Client: The target is a bacterial pyridoxamine 5'-phosphate oxidase family protein: MMNLENYFTETKGTGIIASANREGEVNTAIFSRPHIAADGTMVFIMGDNRTHANLQANPHASFLFMEAAPGYRGSRFYLTKIAEEENDELVRELCRRCKEVNNPDSMRKRYVVYFYINKQLPLIGTEE

My starting minibinder, 63 residues long, is: QSSSSIILPINYSGKSFEEIAEILVEQLRRARREGIEVDPPILRAARFHAKDGNPELEKVLKE

Backbone model:
Amino acid sequence: MMNLENYFTETKGTGIIASANREGEVNTAIFSRPHIAADGTMVFIMGDNRTHANLQANPHASFLFMEAAPGYRGSRFYLTKIAEEENDELVRELCRRCKEVNNPDSMRKRYVVYFYINKQLPLIGTEE
Amino acid sequence: QSSSSIILPINYSGKSFEEIAEILVEQLRRARREGIEVDPPILRAARFHAKDGNPELEKVLKE
Repeated sequence: MMNLENYFTETKGTGIIASANREGEVNTAIFSRPHIAADGTMVFIMGDNRTHANLQANPHASFLFMEAAPGYRGSRFYLTKIAEEENDELVRELCRRCKEVNNPDSMRKRYVVYFYINKQLPLIGTEE
Repeated sequence: QSSSSIILPINYSGKSFEEIAEILVEQLRRARREGIEVDPPILRAARFHAKDGNPELEKVLKE
């Protein structure tokens, strides 16, 4: 059946990452649909933003994805950052599929951030 | 759980970066001891933590 990489490639929607600093102050931000690497990690491209700063001290995050269809369809993902890299070629390759809000000629740093998926739950419904 | 090379019984929730690194060392050594392949995301994490200056992980990765 459809795997997560195909799901995010084919399904439009709104994605929100929640992160927190060391003290537990929460931030939410909108992100483009992630990529799923061959090793199964969920991958986001991030600039120098509050989300990235939070993740330097606290590797845990939540990703809420709401499909652009009626009925509150989508998923919640419990994530832990396990790796990141600065890799301009990979950023350009990944962004080629989706036009990101980031300026392609931006002088801003961009990070490829890898998350382990601890758990996936439906957007609405069971906690298990 | 997947049986062969996928050994992720560990929820990383609530773990610090240092605690995650300790878990990675344990999993790499367990895999070697038990003769099983290491799950790919564990390898990515281990390489990242080793590059970030974790000498124990650097050593285990070369074994």

Where do they meet?

Consultant: Mainly on the target's strands, at Thr80 to Glu84, Tyr114, Tyr116 and Asn118, and around its Asp39, Pro59 and His60. The binder reaches them with a loop and two helices. Every structure and effect on binding described here is a computed prediction, with no laboratory test behind it. Each step swaps binder residues in the incumbent, the best design so far.

Client: What about alanine in place of Ser13?

Consultant: It ranks about level, so the incumbent stays. This loop serine only grazes target His60 and Asn118, and alanine still brushes His60. The hydroxyl seems to contribute little here.

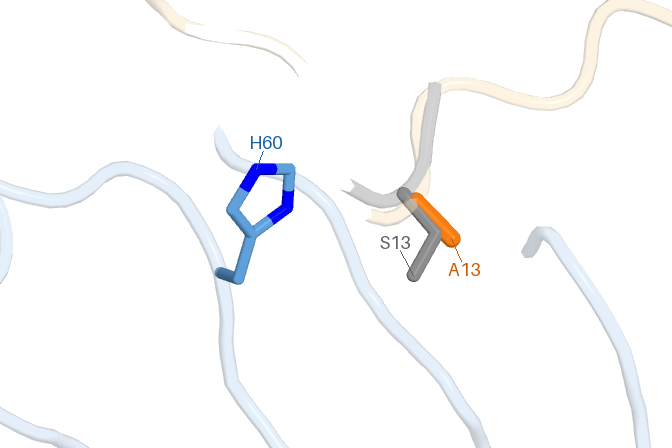
Alanine in place of Ser13 beside His60, with the old side chain gray, the new one orange and target residues blue. Here and below, any dashes link polar atoms that lie close in one sampled model; a bond that most other predictions lack is treated as absent in the text.

Client: Isoleucine in place of Tyr12, arginine of Pro40, aspartate of Arg44 and lysine of Phe48?

Consultant: That ranks worse, with no reliable placement. Tyr12 originally rests against target Thr80 and Tyr116, while Arg44, in the second helix, forms a salt bridge with target Asp39. Aspartate could repel that partner, but the four swaps cannot be separated.

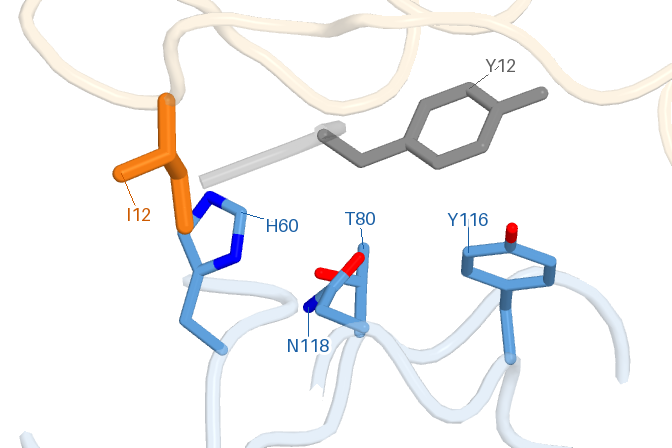
Isoleucine in place of Tyr12, overlaid on the earlier pose near target Thr80 and Tyr116.

Client: Valine in place of Leu8, threonine of Gly14, glutamine of Lys15 and glutamate of Phe17?

Consultant: The result is inferior by the score, and its position is uncertain. In the incumbent, Leu8 touches target Tyr116, Lys15's backbone hydrogen-bonds to target His60, and Phe17, in the first helix, covers target Pro59. Glutamate may suit that nonpolar ring poorly.

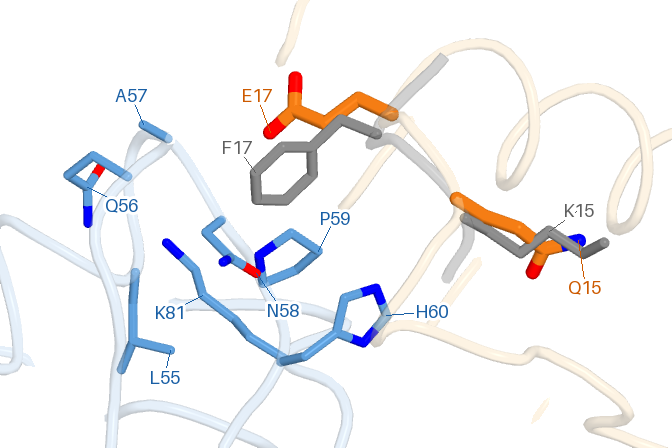
Glutamate in place of Phe17 and glutamine of Lys15, overlaid on the earlier pose near target Pro59 and His60.

Client: Methionine in place of Ala45, with leucine in place of Phe48?

Consultant: The pair ranks worse and has no dependable pose. Ala45 sits against target Ile82, and Phe48 lies across target Ala83 and Glu84. Methionine might crowd the first spot, or leucine underfill the second.

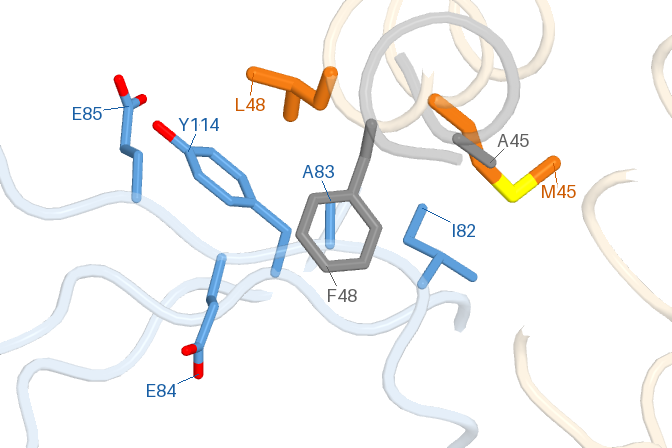
Leucine in place of Phe48 and methionine of Ala45, near target Ile82, Ala83 and Glu84.

Client: Asparagine in place of Arg44, alone?

Consultant: It roughly ties, leaving the incumbent standing. Arginine's salt bridge to target Asp39 and hydrogen bond to target Tyr114 disappear, and asparagine touches target Glu85 as the binder shifts. New contacts, including Phe48 against target Lys81, may offset the losses.

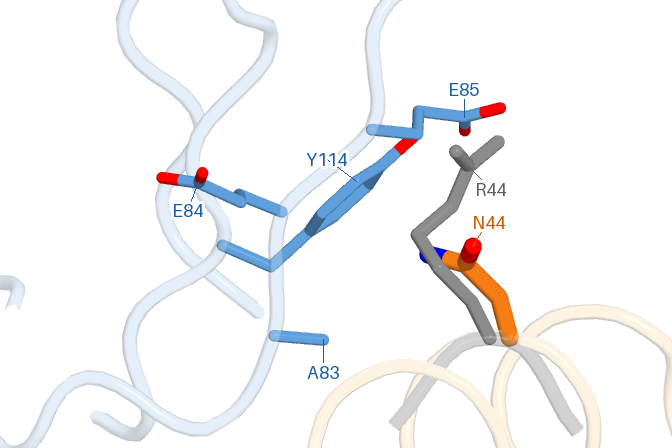
Asparagine in place of Arg44 near target Glu85 and Tyr114, with the old binder overlaid on the new pose.

Client: Tyrosine in place of Asn11, together with asparagine in place of Arg44?

Consultant: This ranks worse, and no clear pose emerges. Asn11 normally touches target Asn118. Since the swap at 44 is tolerated alone, suspicion falls on the bulky tyrosine or on the combination.

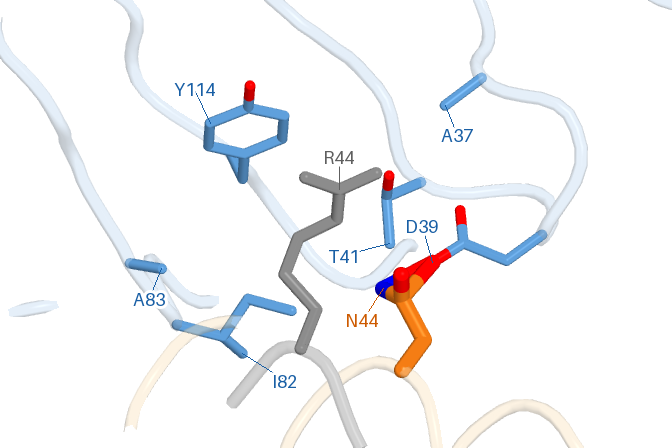
Asparagine in place of Arg44, near target Asp39 and Tyr114.

Client: Leucine in place of Ala45 and valine in place of Phe48?

Consultant: By the score it is inferior, and it cannot be placed reliably. Again the side chain facing target Ile82 grows while the ring over target Ala83 and Glu84 goes. Either change could spoil the fit.

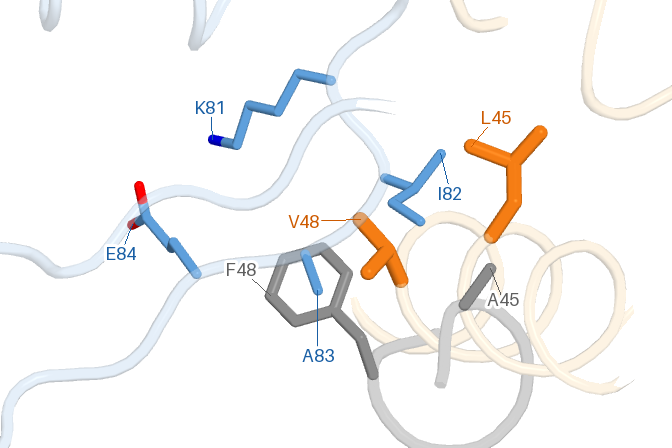
Valine in place of Phe48 and leucine of Ala45, near target Lys81 to Glu84.

Client: Proline in place of Ser13, asparagine of both Phe17 and Arg44, and threonine of Phe48?

Consultant: The set ranks worse, with its docking unresolved. Small polar groups replace the rings covering target Pro59 and Ala83, plausibly sacrificing packing at two separate spots. Proline may also constrain the loop.

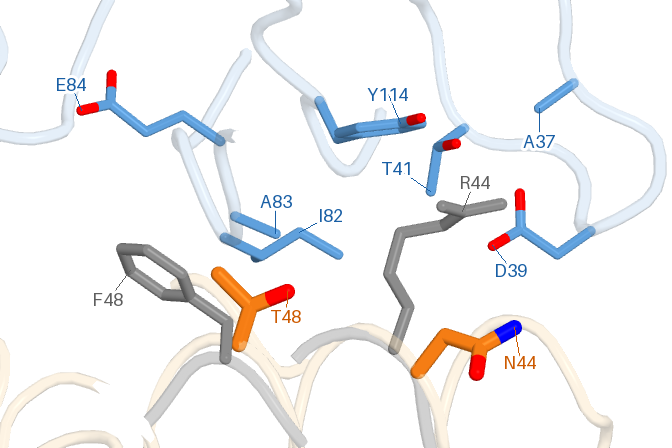
Asparagine in place of Arg44 and threonine of Phe48, overlaid on the earlier pose near target Asp39, Ala83 and Glu84.

Client: Glutamine in place of Lys15 and leucine in place of Arg44?

Consultant: They rank worse, without a trustworthy pose. Leucine cannot reproduce arginine's bonds to target Asp39 and Tyr114. Yet asparagine gets by without them, and Lys15 bonds through its backbone, so the old contacts leave this partly unexplained.

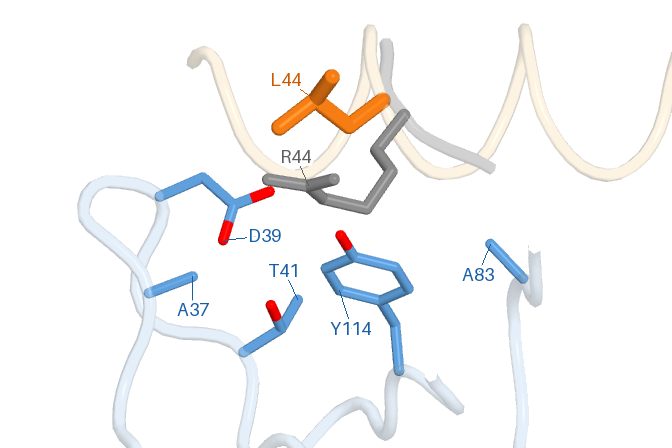
Leucine in place of Arg44, overlaid on the earlier pose near target Asp39 and Tyr114.

Client: Phenylalanine in place of Tyr12?

Consultant: It ranks far better and becomes the incumbent. The ring keeps target Thr80 and Tyr116 and adds target Ile82, while its backbone and neighboring Ser13 both gain hydrogen bonds to target Asn118. Shedding the hydroxyl probably lets the ring settle into a largely nonpolar patch without burying a polar group.

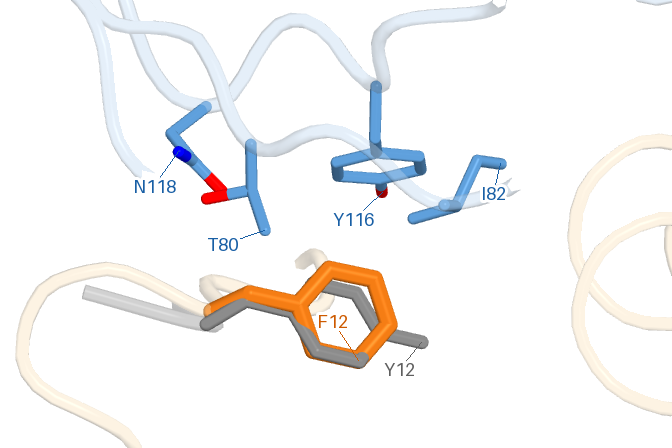
Phenylalanine in place of Tyr12, among target Thr80, Ile82, Tyr116 and Asn118.

Client: Threonine in place of Asn11, glutamine of Gly14, tyrosine of Ile20 and asparagine of Phe48?

Consultant: That is far inferior by the score, with no convincing placement. Ile20 lightly touches target Pro59, His60 and Thr80, where tyrosine may be too large. Losing the glycine's flexibility or Phe48's packing could matter as much.

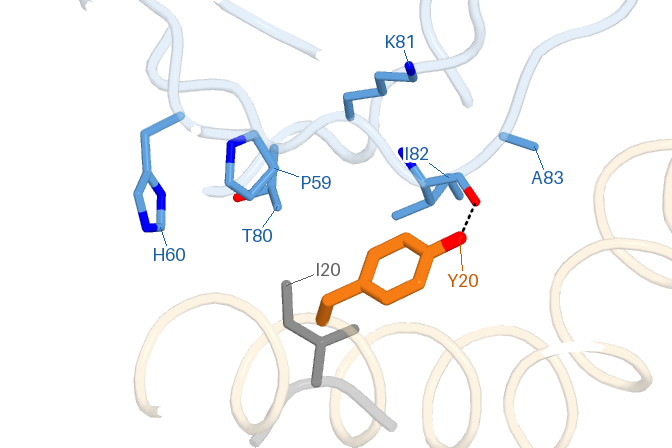
Tyrosine in place of Ile20, near target Pro59, His60 and Thr80.

Client: Threonine in place of Pro41?

Consultant: It ranks worse. Proline, in the second helix, nestles against target Asp39 and Tyr116. Threonine keeps the Tyr116 contact and hydrogen-bonds to Asp39's backbone, but binder Asn11 and Pro40 lose their contacts. The new bond apparently fails to compensate.

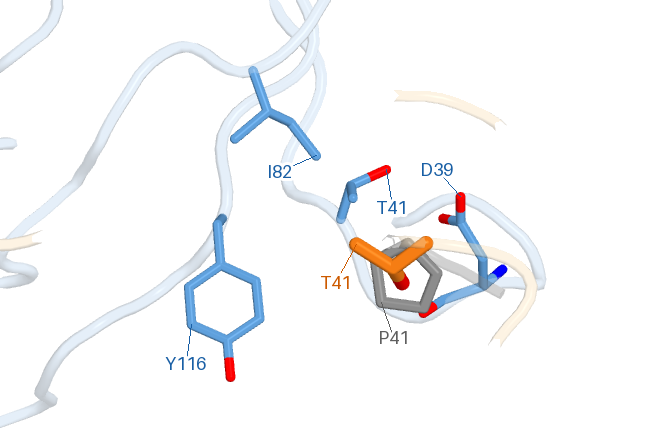
Threonine in place of Pro41, near target Asp39 and Tyr116.

Client: Glycine in place of Phe12 and histidine in place of Ser13?

Consultant: The variant ranks far worse, and its pose is undetermined. Glycine leaves no side chain to cover target Thr80, Ile82 and Tyr116, which is the likelier cause. Serine's hydroxyl, now bonded to target Asn118, also goes.

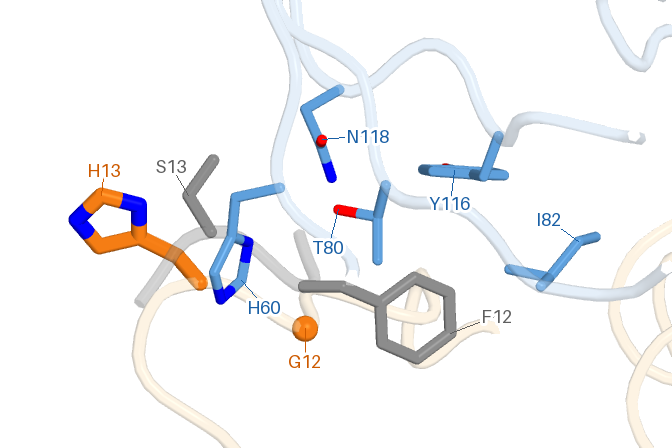
Glycine in place of Phe12 and histidine of Ser13, near target Thr80, Ile82, Tyr116 and Asn118.

Client: Asparagine in place of Phe17 and proline in place of Phe48?

Consultant: By the score this is far inferior, and no firm pose remains. The incumbent's Phe17 spans target Gln56, Ala57 and Pro59. That ring and the one over target Ala83 both vanish, and proline may distort the second helix.

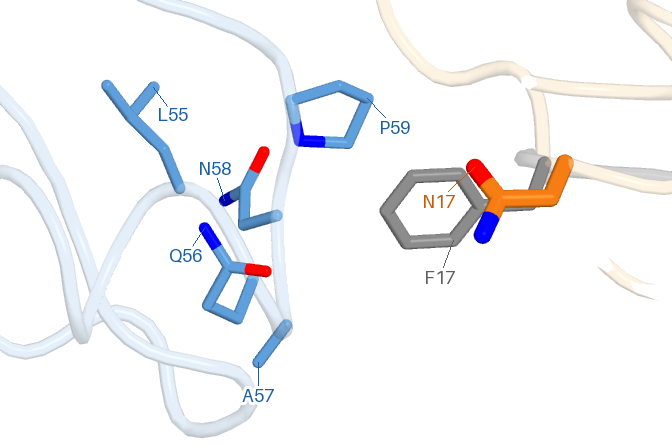
Asparagine in place of Phe17, overlaid on the earlier pose near target Gln56, Ala57 and Pro59.

Client: Histidine in place of Phe17, threonine of Pro41, tryptophan of Phe48 and glutamate of Asp52?

Consultant: Together they rank better, and all four carry forward. Histidine keeps a ring against target Pro59 and hydrogen-bonds to target Leu55's backbone. Tryptophan's broader face extends coverage from target Ala83 and Glu84 to Lys81 and Ile82. Binder Thr41 bonds to target Asp39's backbone, while position 52 has no steady contact before or after. Binder Ile20 gains target Pro59, though Asn11 and Ser13 lose their links to target Asn118. Since threonine alone ranks worse, the new rings plausibly drive the gain, but neither is isolated.

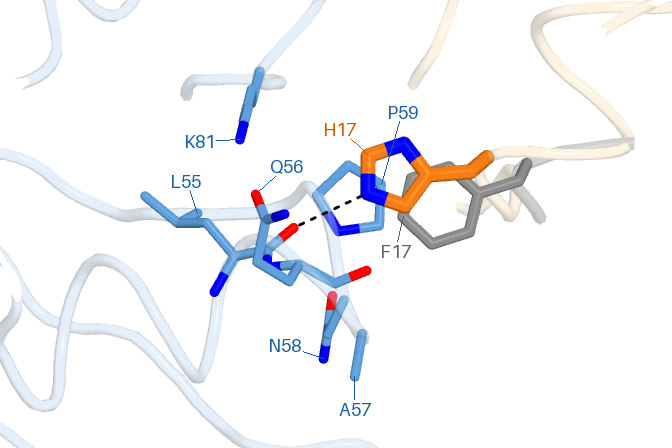
Histidine in place of Phe17, near target Leu55 and Pro59.

Client: Phenylalanine in place of Ile6 and lysine in place of Ile7?

Consultant: The pair is superior by the score and joins the incumbent. Neither loop position holds a steady target contact before or after, so contacts do not explain the improvement.

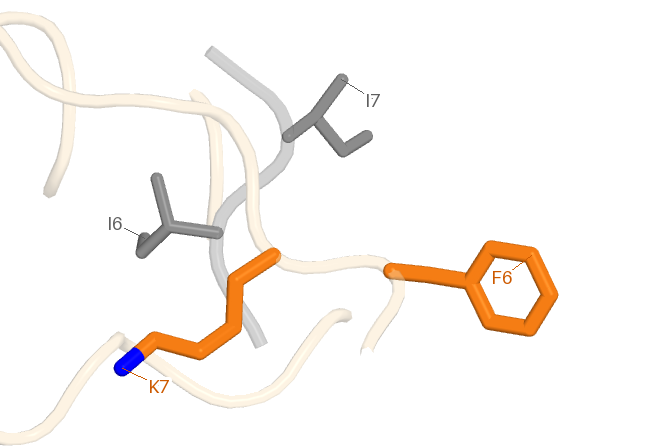
Phenylalanine in place of Ile6 and lysine of Ile7, with the old binder overlaid on the new pose and no target residue close enough to draw.

Client: Which design is best overall?

Consultant: That last one, which ranks far better than the start and has a confidently predicted interface: QSSSSFKLPINFSGKSHEEIAEILVEQLRRARREGIEVDPTILRAARWHAKEGNPELEKVLKE

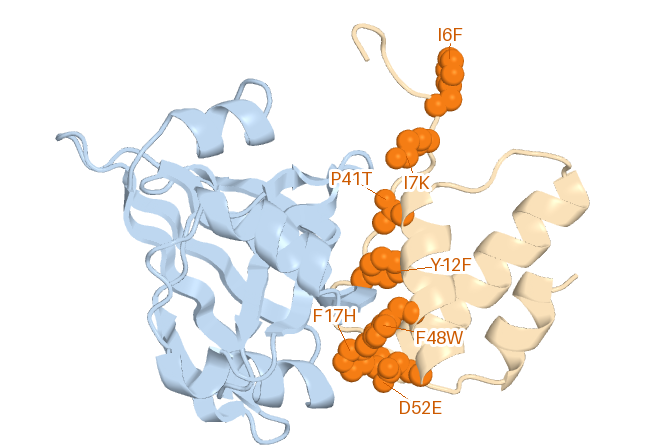
The final complex, with the target pale blue, the binder pale orange and side chains that differ from the start as orange spheres.

Client: So what does this target want from a binder?

Consultant: The predictions most clearly favor phenylalanine over tyrosine at binder position 12, against target Thr80, Ile82 and Tyr116. With less certainty, they favor a broad aromatic at 48 over target Lys81 to Glu84, a hydrogen-bonding ring at 17 by target Leu55 and Pro59, and a small residue at 45 facing target Ile82.

Support comes from binder Ile20 against target Pro59, and from the backbones of binder Ile10 and Lys15 bonding to target Tyr116 and His60, respectively. Arginine at 44 complements target Asp39 and Tyr114, although asparagine ties in a shifted pose.

The predictions discourage threonine at 41 on its own, and combinations that remove the rings at 12, 17 or 48 or enlarge 45, though those grouped swaps leave individual blame uncertain.